Mutations in a minibinder against a Rhodococcus deazaflavin-dependent oxidoreductase

The starting design is a 63-residue minibinder whose two helices lie along a helical stretch of its target, a nitroreductase family deazaflavin-dependent oxidoreductase from Rhodococcus. All structures and binding effects described here come from computation, not from measurement.

Target sequence: MPTAARPTRRAGPISPVSDEGGAATGRSVLRRLAERVYDDAVLVVDTAFTVVRVAVWRSRWKPALTAVRRYNKSVLNPVILKRRGATVTAVHHVGRRSGKPYVTPVWAERAGQSFFVHLPYGTDVDWCRNVLAGGGCTLEQAGVRYDVVAPVVVPAAEAEPHLTPASRRMHRLFGVRSYLRLDVAPEAKVD

Starting binder sequence: SEFKAVAYVISQYSAAAKLLARLMKELEETGDDNSEDFLSQLESLEEQLDEVRKNAYILLLNM

Binder residues L20, M24, L42, L45 and L49 cover a nonpolar strip formed by the target's L30, L33 and V37. Beside it, the binder's D33, E46, D50 and R53 form salt bridges with target R27, R32, R36 and D40, respectively. The binder's C-terminal end reaches toward target V88, W107 and Y121. Every mutation is in the binder and is made on the best design so far.

Round 1 tests E46Y in the second helix, where the glutamate pairs with target R32 and rests against L33. With E46Y in place, the binder is predicted to fall far short of the starting design. No reliable bound structure emerges, so the loss of the salt bridge is only a plausible explanation.

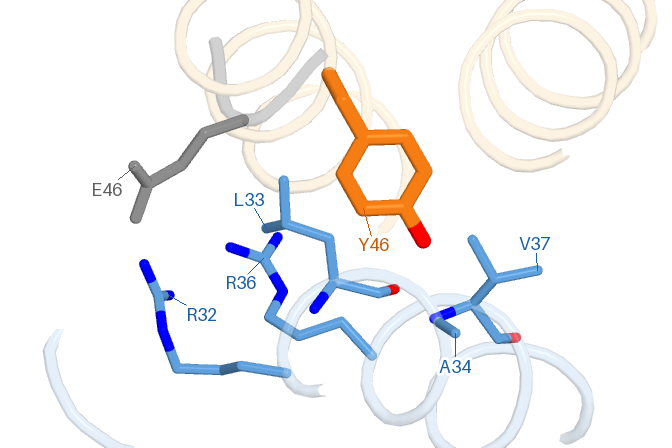
E46Y, overlaid on the earlier pose near target R32, L33 and R36, with the old side chain gray, the new one orange and target residues blue. In every panel, a dashed line is a polar contact in that particular model; only those that persist from model to model count as bonds in the text.

Round 2 combines S1M and F3R. The serine shares a backbone hydrogen bond with target L173, while the phenylalanine has no lasting contact. Relative to the starting design, the pair is expected to bind far worse. The model again cannot place the binder with confidence, and neither mutation can be singled out.

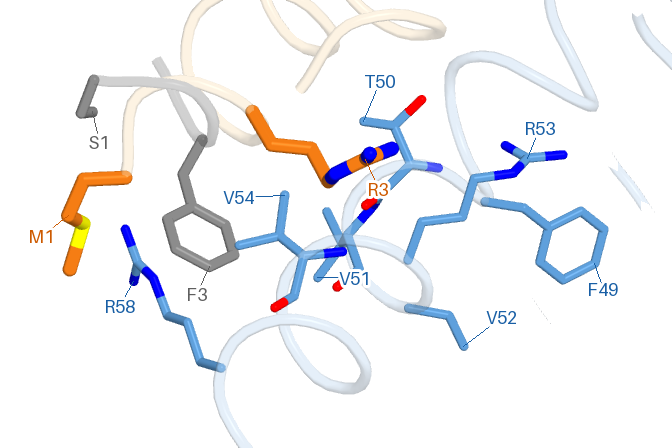
S1M and F3R, overlaid on the earlier pose near target V51, V54 and R58.

Round 3 makes L61M in the C-terminal tail, where the leucine sits among target I80, V88, P105 and V106. If L61M is made, the binder is predicted to bind about equally well. Methionine keeps these neighbors except I80, which suggests that another flexible nonpolar side chain can fill the site.

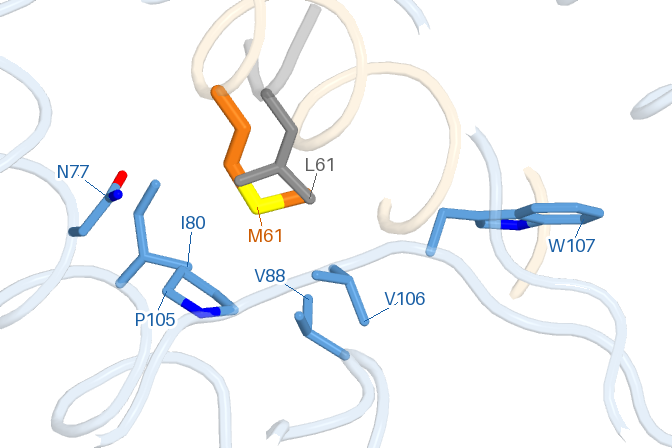
L61M among target I80, V88, P105 and V106.

Round 4 introduces E2Q at the start of the first helix, where the glutamate pairs with target R58 and touches F174. When it comes to E2Q, computed binding stays roughly where it was. Glutamine gives up the salt bridge and lies against target V51 and F174, so that charge pair appears dispensable.

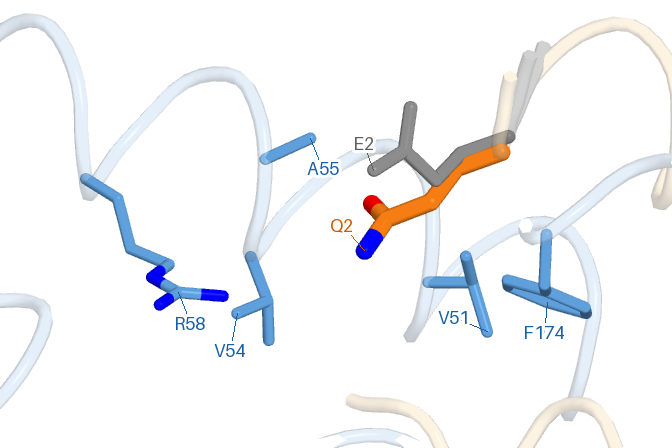
E2Q beside target V51, R58 and F174.

Round 5 pairs V6L with I58L. The valine contacts target A48 and V51, and the isoleucine contacts W107, M170 and F174. With both in place, the modelled binder roughly matches the starting design. The leucines retain those partners, and binder L58 also reaches target H118 and H171. These conservative exchanges probably preserve the existing nonpolar fit.

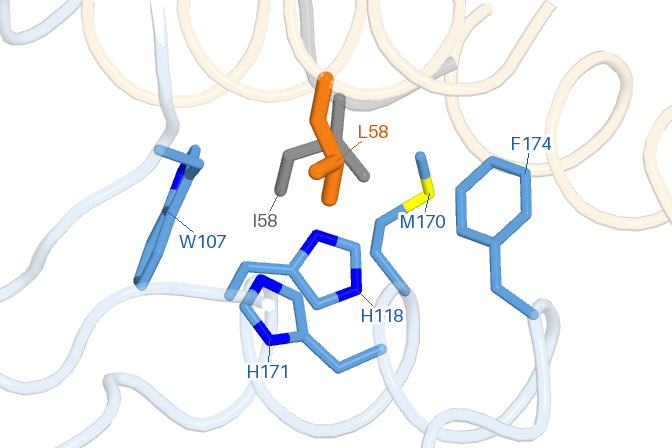
I58L with target W107, H118, M170, H171 and F174.

Round 6 combines F3D, at a first-helix position without a steady partner, and L60Q, at a second-helix leucine lying against target T47 and L76. Relative to the starting design, this variant is predicted to bind better, and it becomes the best design so far. Binder D3 only grazes target V51, whereas Q60 hydrogen bonds to target D46, T47 and the backbone of L43. Either these bonds or the replacement of an unused aromatic group could help, but this round cannot separate them.

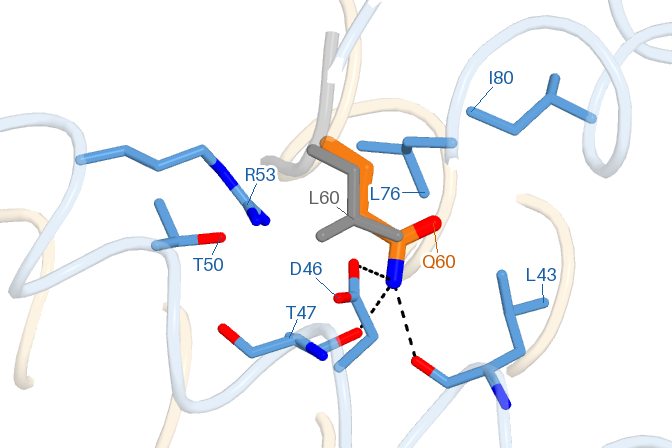
L60Q near target L43, D46, T47 and L76.

Round 7 tests A56T in the second helix, where the alanine touches target L43. If A56T is made, the binder is expected to bind about as well as the best design so far. Threonine adds contact with target V44, while binder Q60 loses its hydrogen bond to target T47. The two effects may offset each other.

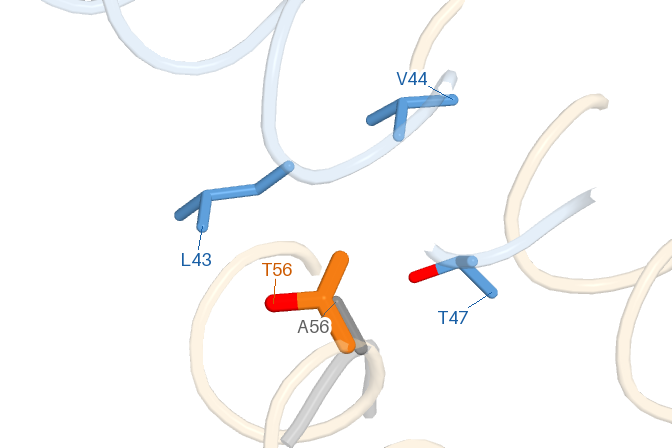
A56T facing target L43, V44 and T47.

Round 8 makes M63I at the last residue, which rests on target W57, V68 and Y121. For M63I, predicted binding gets worse. Isoleucine keeps W57 and Y121 but no longer meets V68, and the bond from binder Q60 to target T47 is lost. A shorter, branched side chain probably lacks the reach of methionine.

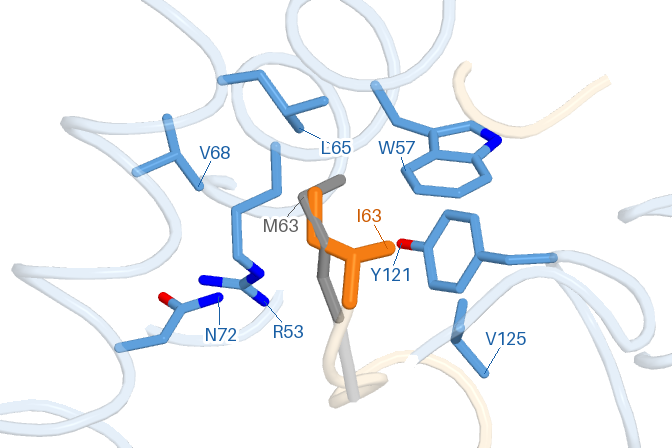
M63I near target W57, V68 and Y121.

Round 9 introduces L20R in the first helix, where the leucine covers target L30, A34 and V37. With L20R in place, the binder is predicted to underperform the best design so far by a wide margin. Arginine still touches A34 and V37 but leaves L30. The likely cost is a charge placed on a nonpolar patch with nothing to pair with.

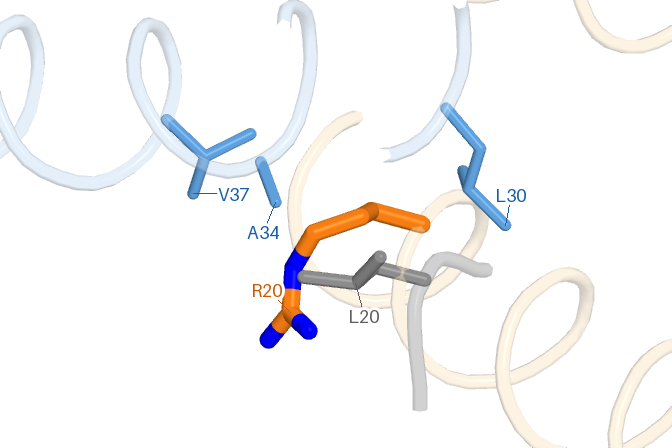
L20R opposite target L30, A34 and V37.

Round 10 applies L20W to the same leucine over target L30, A34 and V37. Relative to the best design so far, L20W is expected to bind about the same. Tryptophan keeps these contacts, adds target L33 and hydrogen bonds to the backbone of L30. Read alongside L20R, this suggests that nonpolar character matters more here than size.

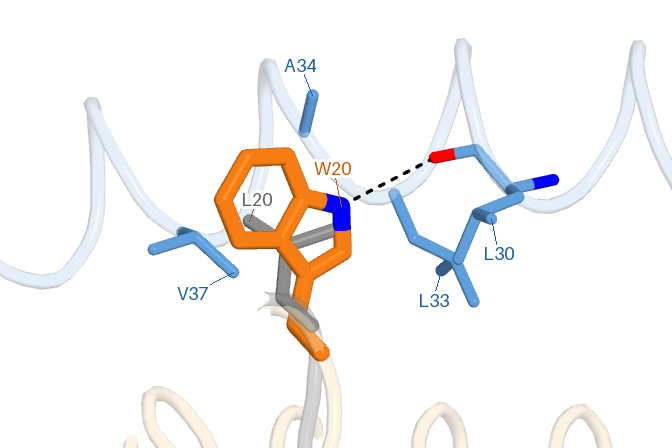
L20W opposite target L30, L33, A34 and V37.

Round 11 combines L27M and L49Y. Binder L27 touches target R27 and L30, while L49 lies among target L33, R36 and V37, its backbone hydrogen bonded to R36. If both are made, the binder is predicted to bind far worse. Methionine keeps the old partners. Tyrosine gains a hydrogen bond to target D40 but loses L33 and the bond to R36. Disturbed packing at position 49 is the likelier cause, although it is not tested alone.

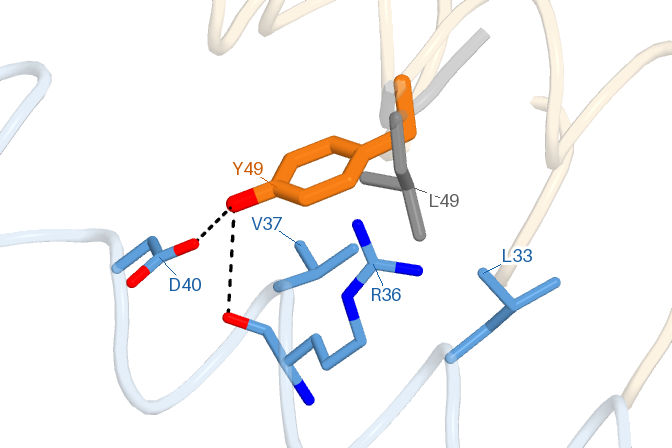
L49Y against target L33, R36, V37 and D40.

Round 12 tests A56S at the alanine beside target L43. When it comes to A56S, computed binding gets better, and the mutation is carried forward with F3D and L60Q. Serine stays against L43, and a hydrogen bond involving backbone now links it to target T47. Another appears between binder I58 and target H118. Since threonine brought no gain, a small, unbranched polar residue may let this end of the helix seat more favorably.

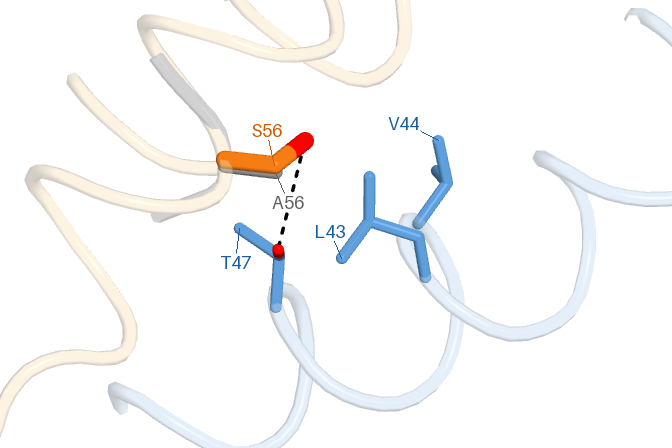
A56S facing target L43, V44 and T47.

Round 13 makes Q60L, restoring the original residue where glutamine hydrogen bonds to target T47 and the backbone of L43. With Q60L in place, the binder is predicted to outperform the best design so far, and the leucine is kept. It now nestles against target D46, L76 and I80, so nonpolar packing seems worth more than the lost bonds. The gain in round 6 may therefore have come from F3D, or S56 may have changed what suits position 60.

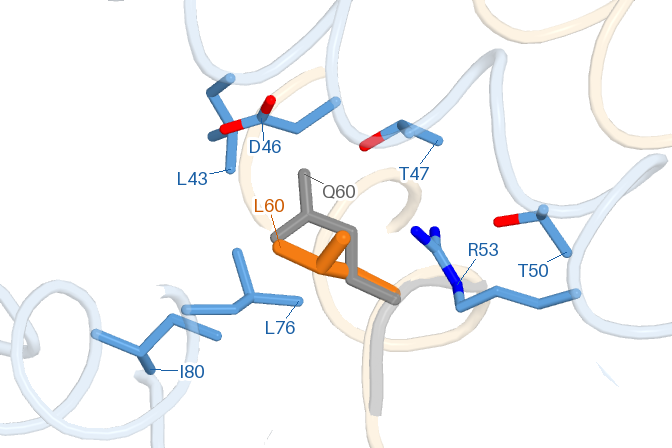
Q60L near target D46, T47, L76 and I80.

Round 14 pairs L59Y with L61E. Binder L59 contacts target T47, M170 and F174, with a backbone hydrogen bond to T50, and L61 sits among target I80, V88, P105, V106 and W107. Relative to the best design so far, the pair is expected to bind far worse. Tyrosine keeps F174 but shifts toward target V54, P120 and Y121, while glutamate moves to P120, Y121 and W127. A charge probably suits the old nonpolar pocket poorly, though the bulk of tyrosine may also contribute.

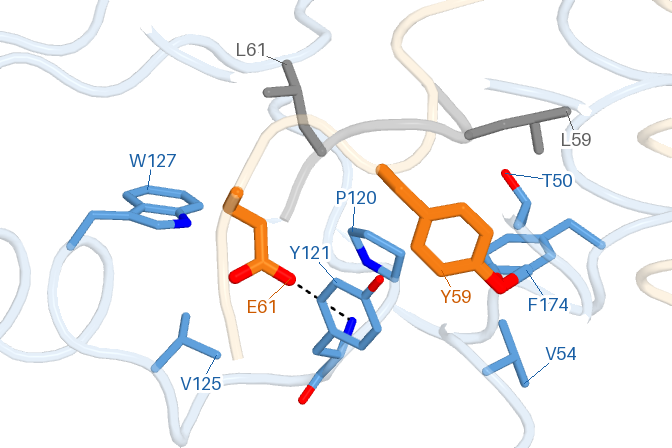
L59Y and L61E near target P120, Y121, W127 and F174, with the old binder overlaid on the new pose.

Round 15 introduces L27Y late in the first helix, next to target R27 and L30. If L27Y is made, the modelled binder binds about equally well. Tyrosine retains both contacts and hydrogen bonds to R27, while binder L20 loses touch with target L30. The position appears to accept a larger residue without profiting from it.

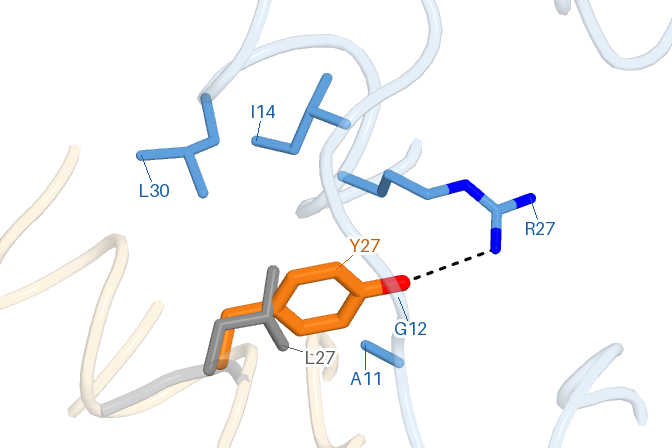
L27Y beside target R27 and L30.

Round 16 shortens two acidic residues through E2D and E51D. Binder E2 pairs with target R58 and touches V51, V54 and F174, whereas E51 only brushes target A166. For this pair, predicted binding stays about where it was. Binder D2 keeps the salt bridge and all but the V51 contact, and D51 has no lasting partner. Side-chain length seems to matter little at these sites.

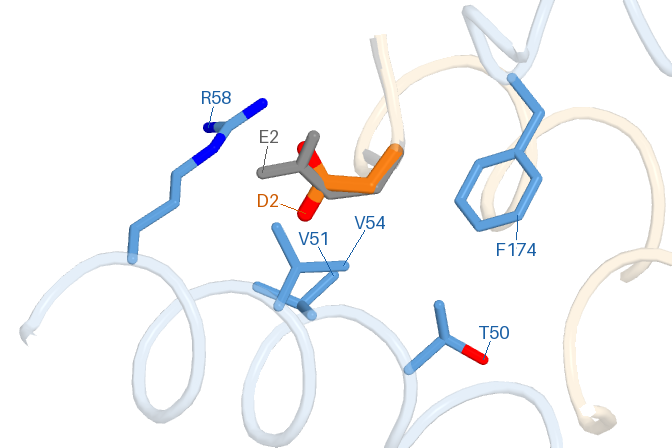
E2D beside target V54, R58 and F174.

Round 17 combines A5Y and L39Y. The first-helix alanine lies against target L173 and F174, and the second-helix leucine just reaches target G26. With both tyrosines in place, the binder is predicted to fall far below the best design so far. Binder Y39 hydrogen bonds to the backbone of target A24 and G26, but Y5 merely skims target M170, and the bond from binder S1 to target L173 disappears. A large ring at position 5 may pry the N-terminus away, although the two effects are not separated.

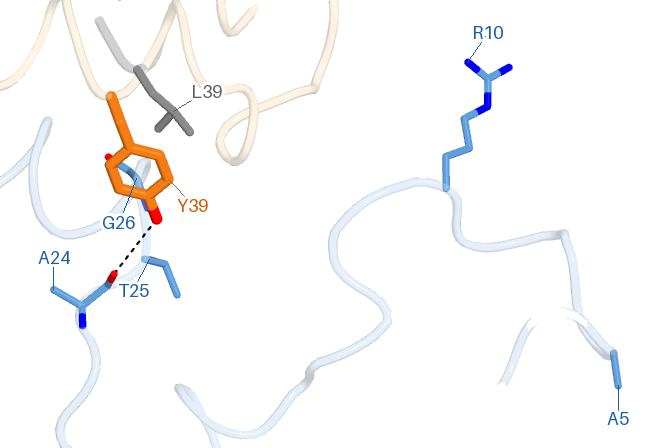
L39Y near target A24, T25 and G26.

The best design overall is that of round 13, which differs from the start only by F3D and A56S. It is predicted to bind far better than the starting design, and its interface is modelled with confidence.

Final binder sequence: SEDKAVAYVISQYSAAAKLLARLMKELEETGDDNSEDFLSQLESLEEQLDEVRKNSYILLLNM

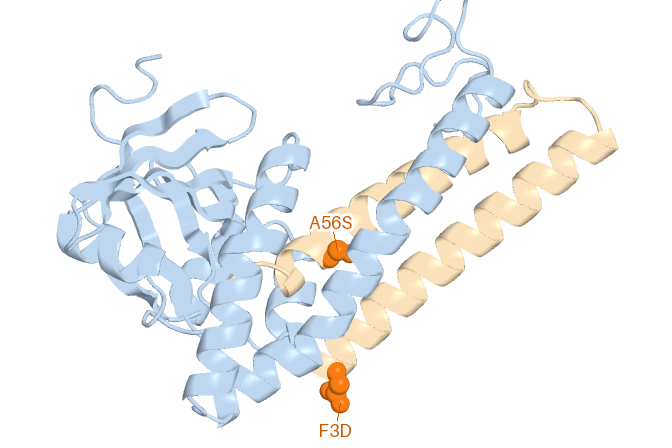
The final complex, with the target pale blue, the binder pale orange and the side chains from F3D and A56S as orange spheres.

Against this target, the predictions favor a binder that covers the strip of target L30, L33 and V37 with nonpolar side chains, including leucine or tryptophan at binder position 20 and probably leucine at 49. Acidic binder residues D33, E46 and D50 complement the flanking target arginines, although only E46 is probed. Toward the binder's C-terminus, the predictions favor serine at 56, isoleucine or leucine at 58, leucine at 59 and 60, leucine or methionine at 61, and the reach of methionine at 63. Aspartate at 3 belongs to the favored combination, while positions 2 and 27 tolerate some variation.

The predictions argue against arginine at binder position 20, tyrosine at 46 and isoleucine at 63. Less certainly, because the mutations come in pairs, they also disfavor tyrosine at 5, 49 or 59, glutamate at 61, and S1M with F3R. A new hydrogen bond appears to be a poor trade when it costs established nonpolar packing.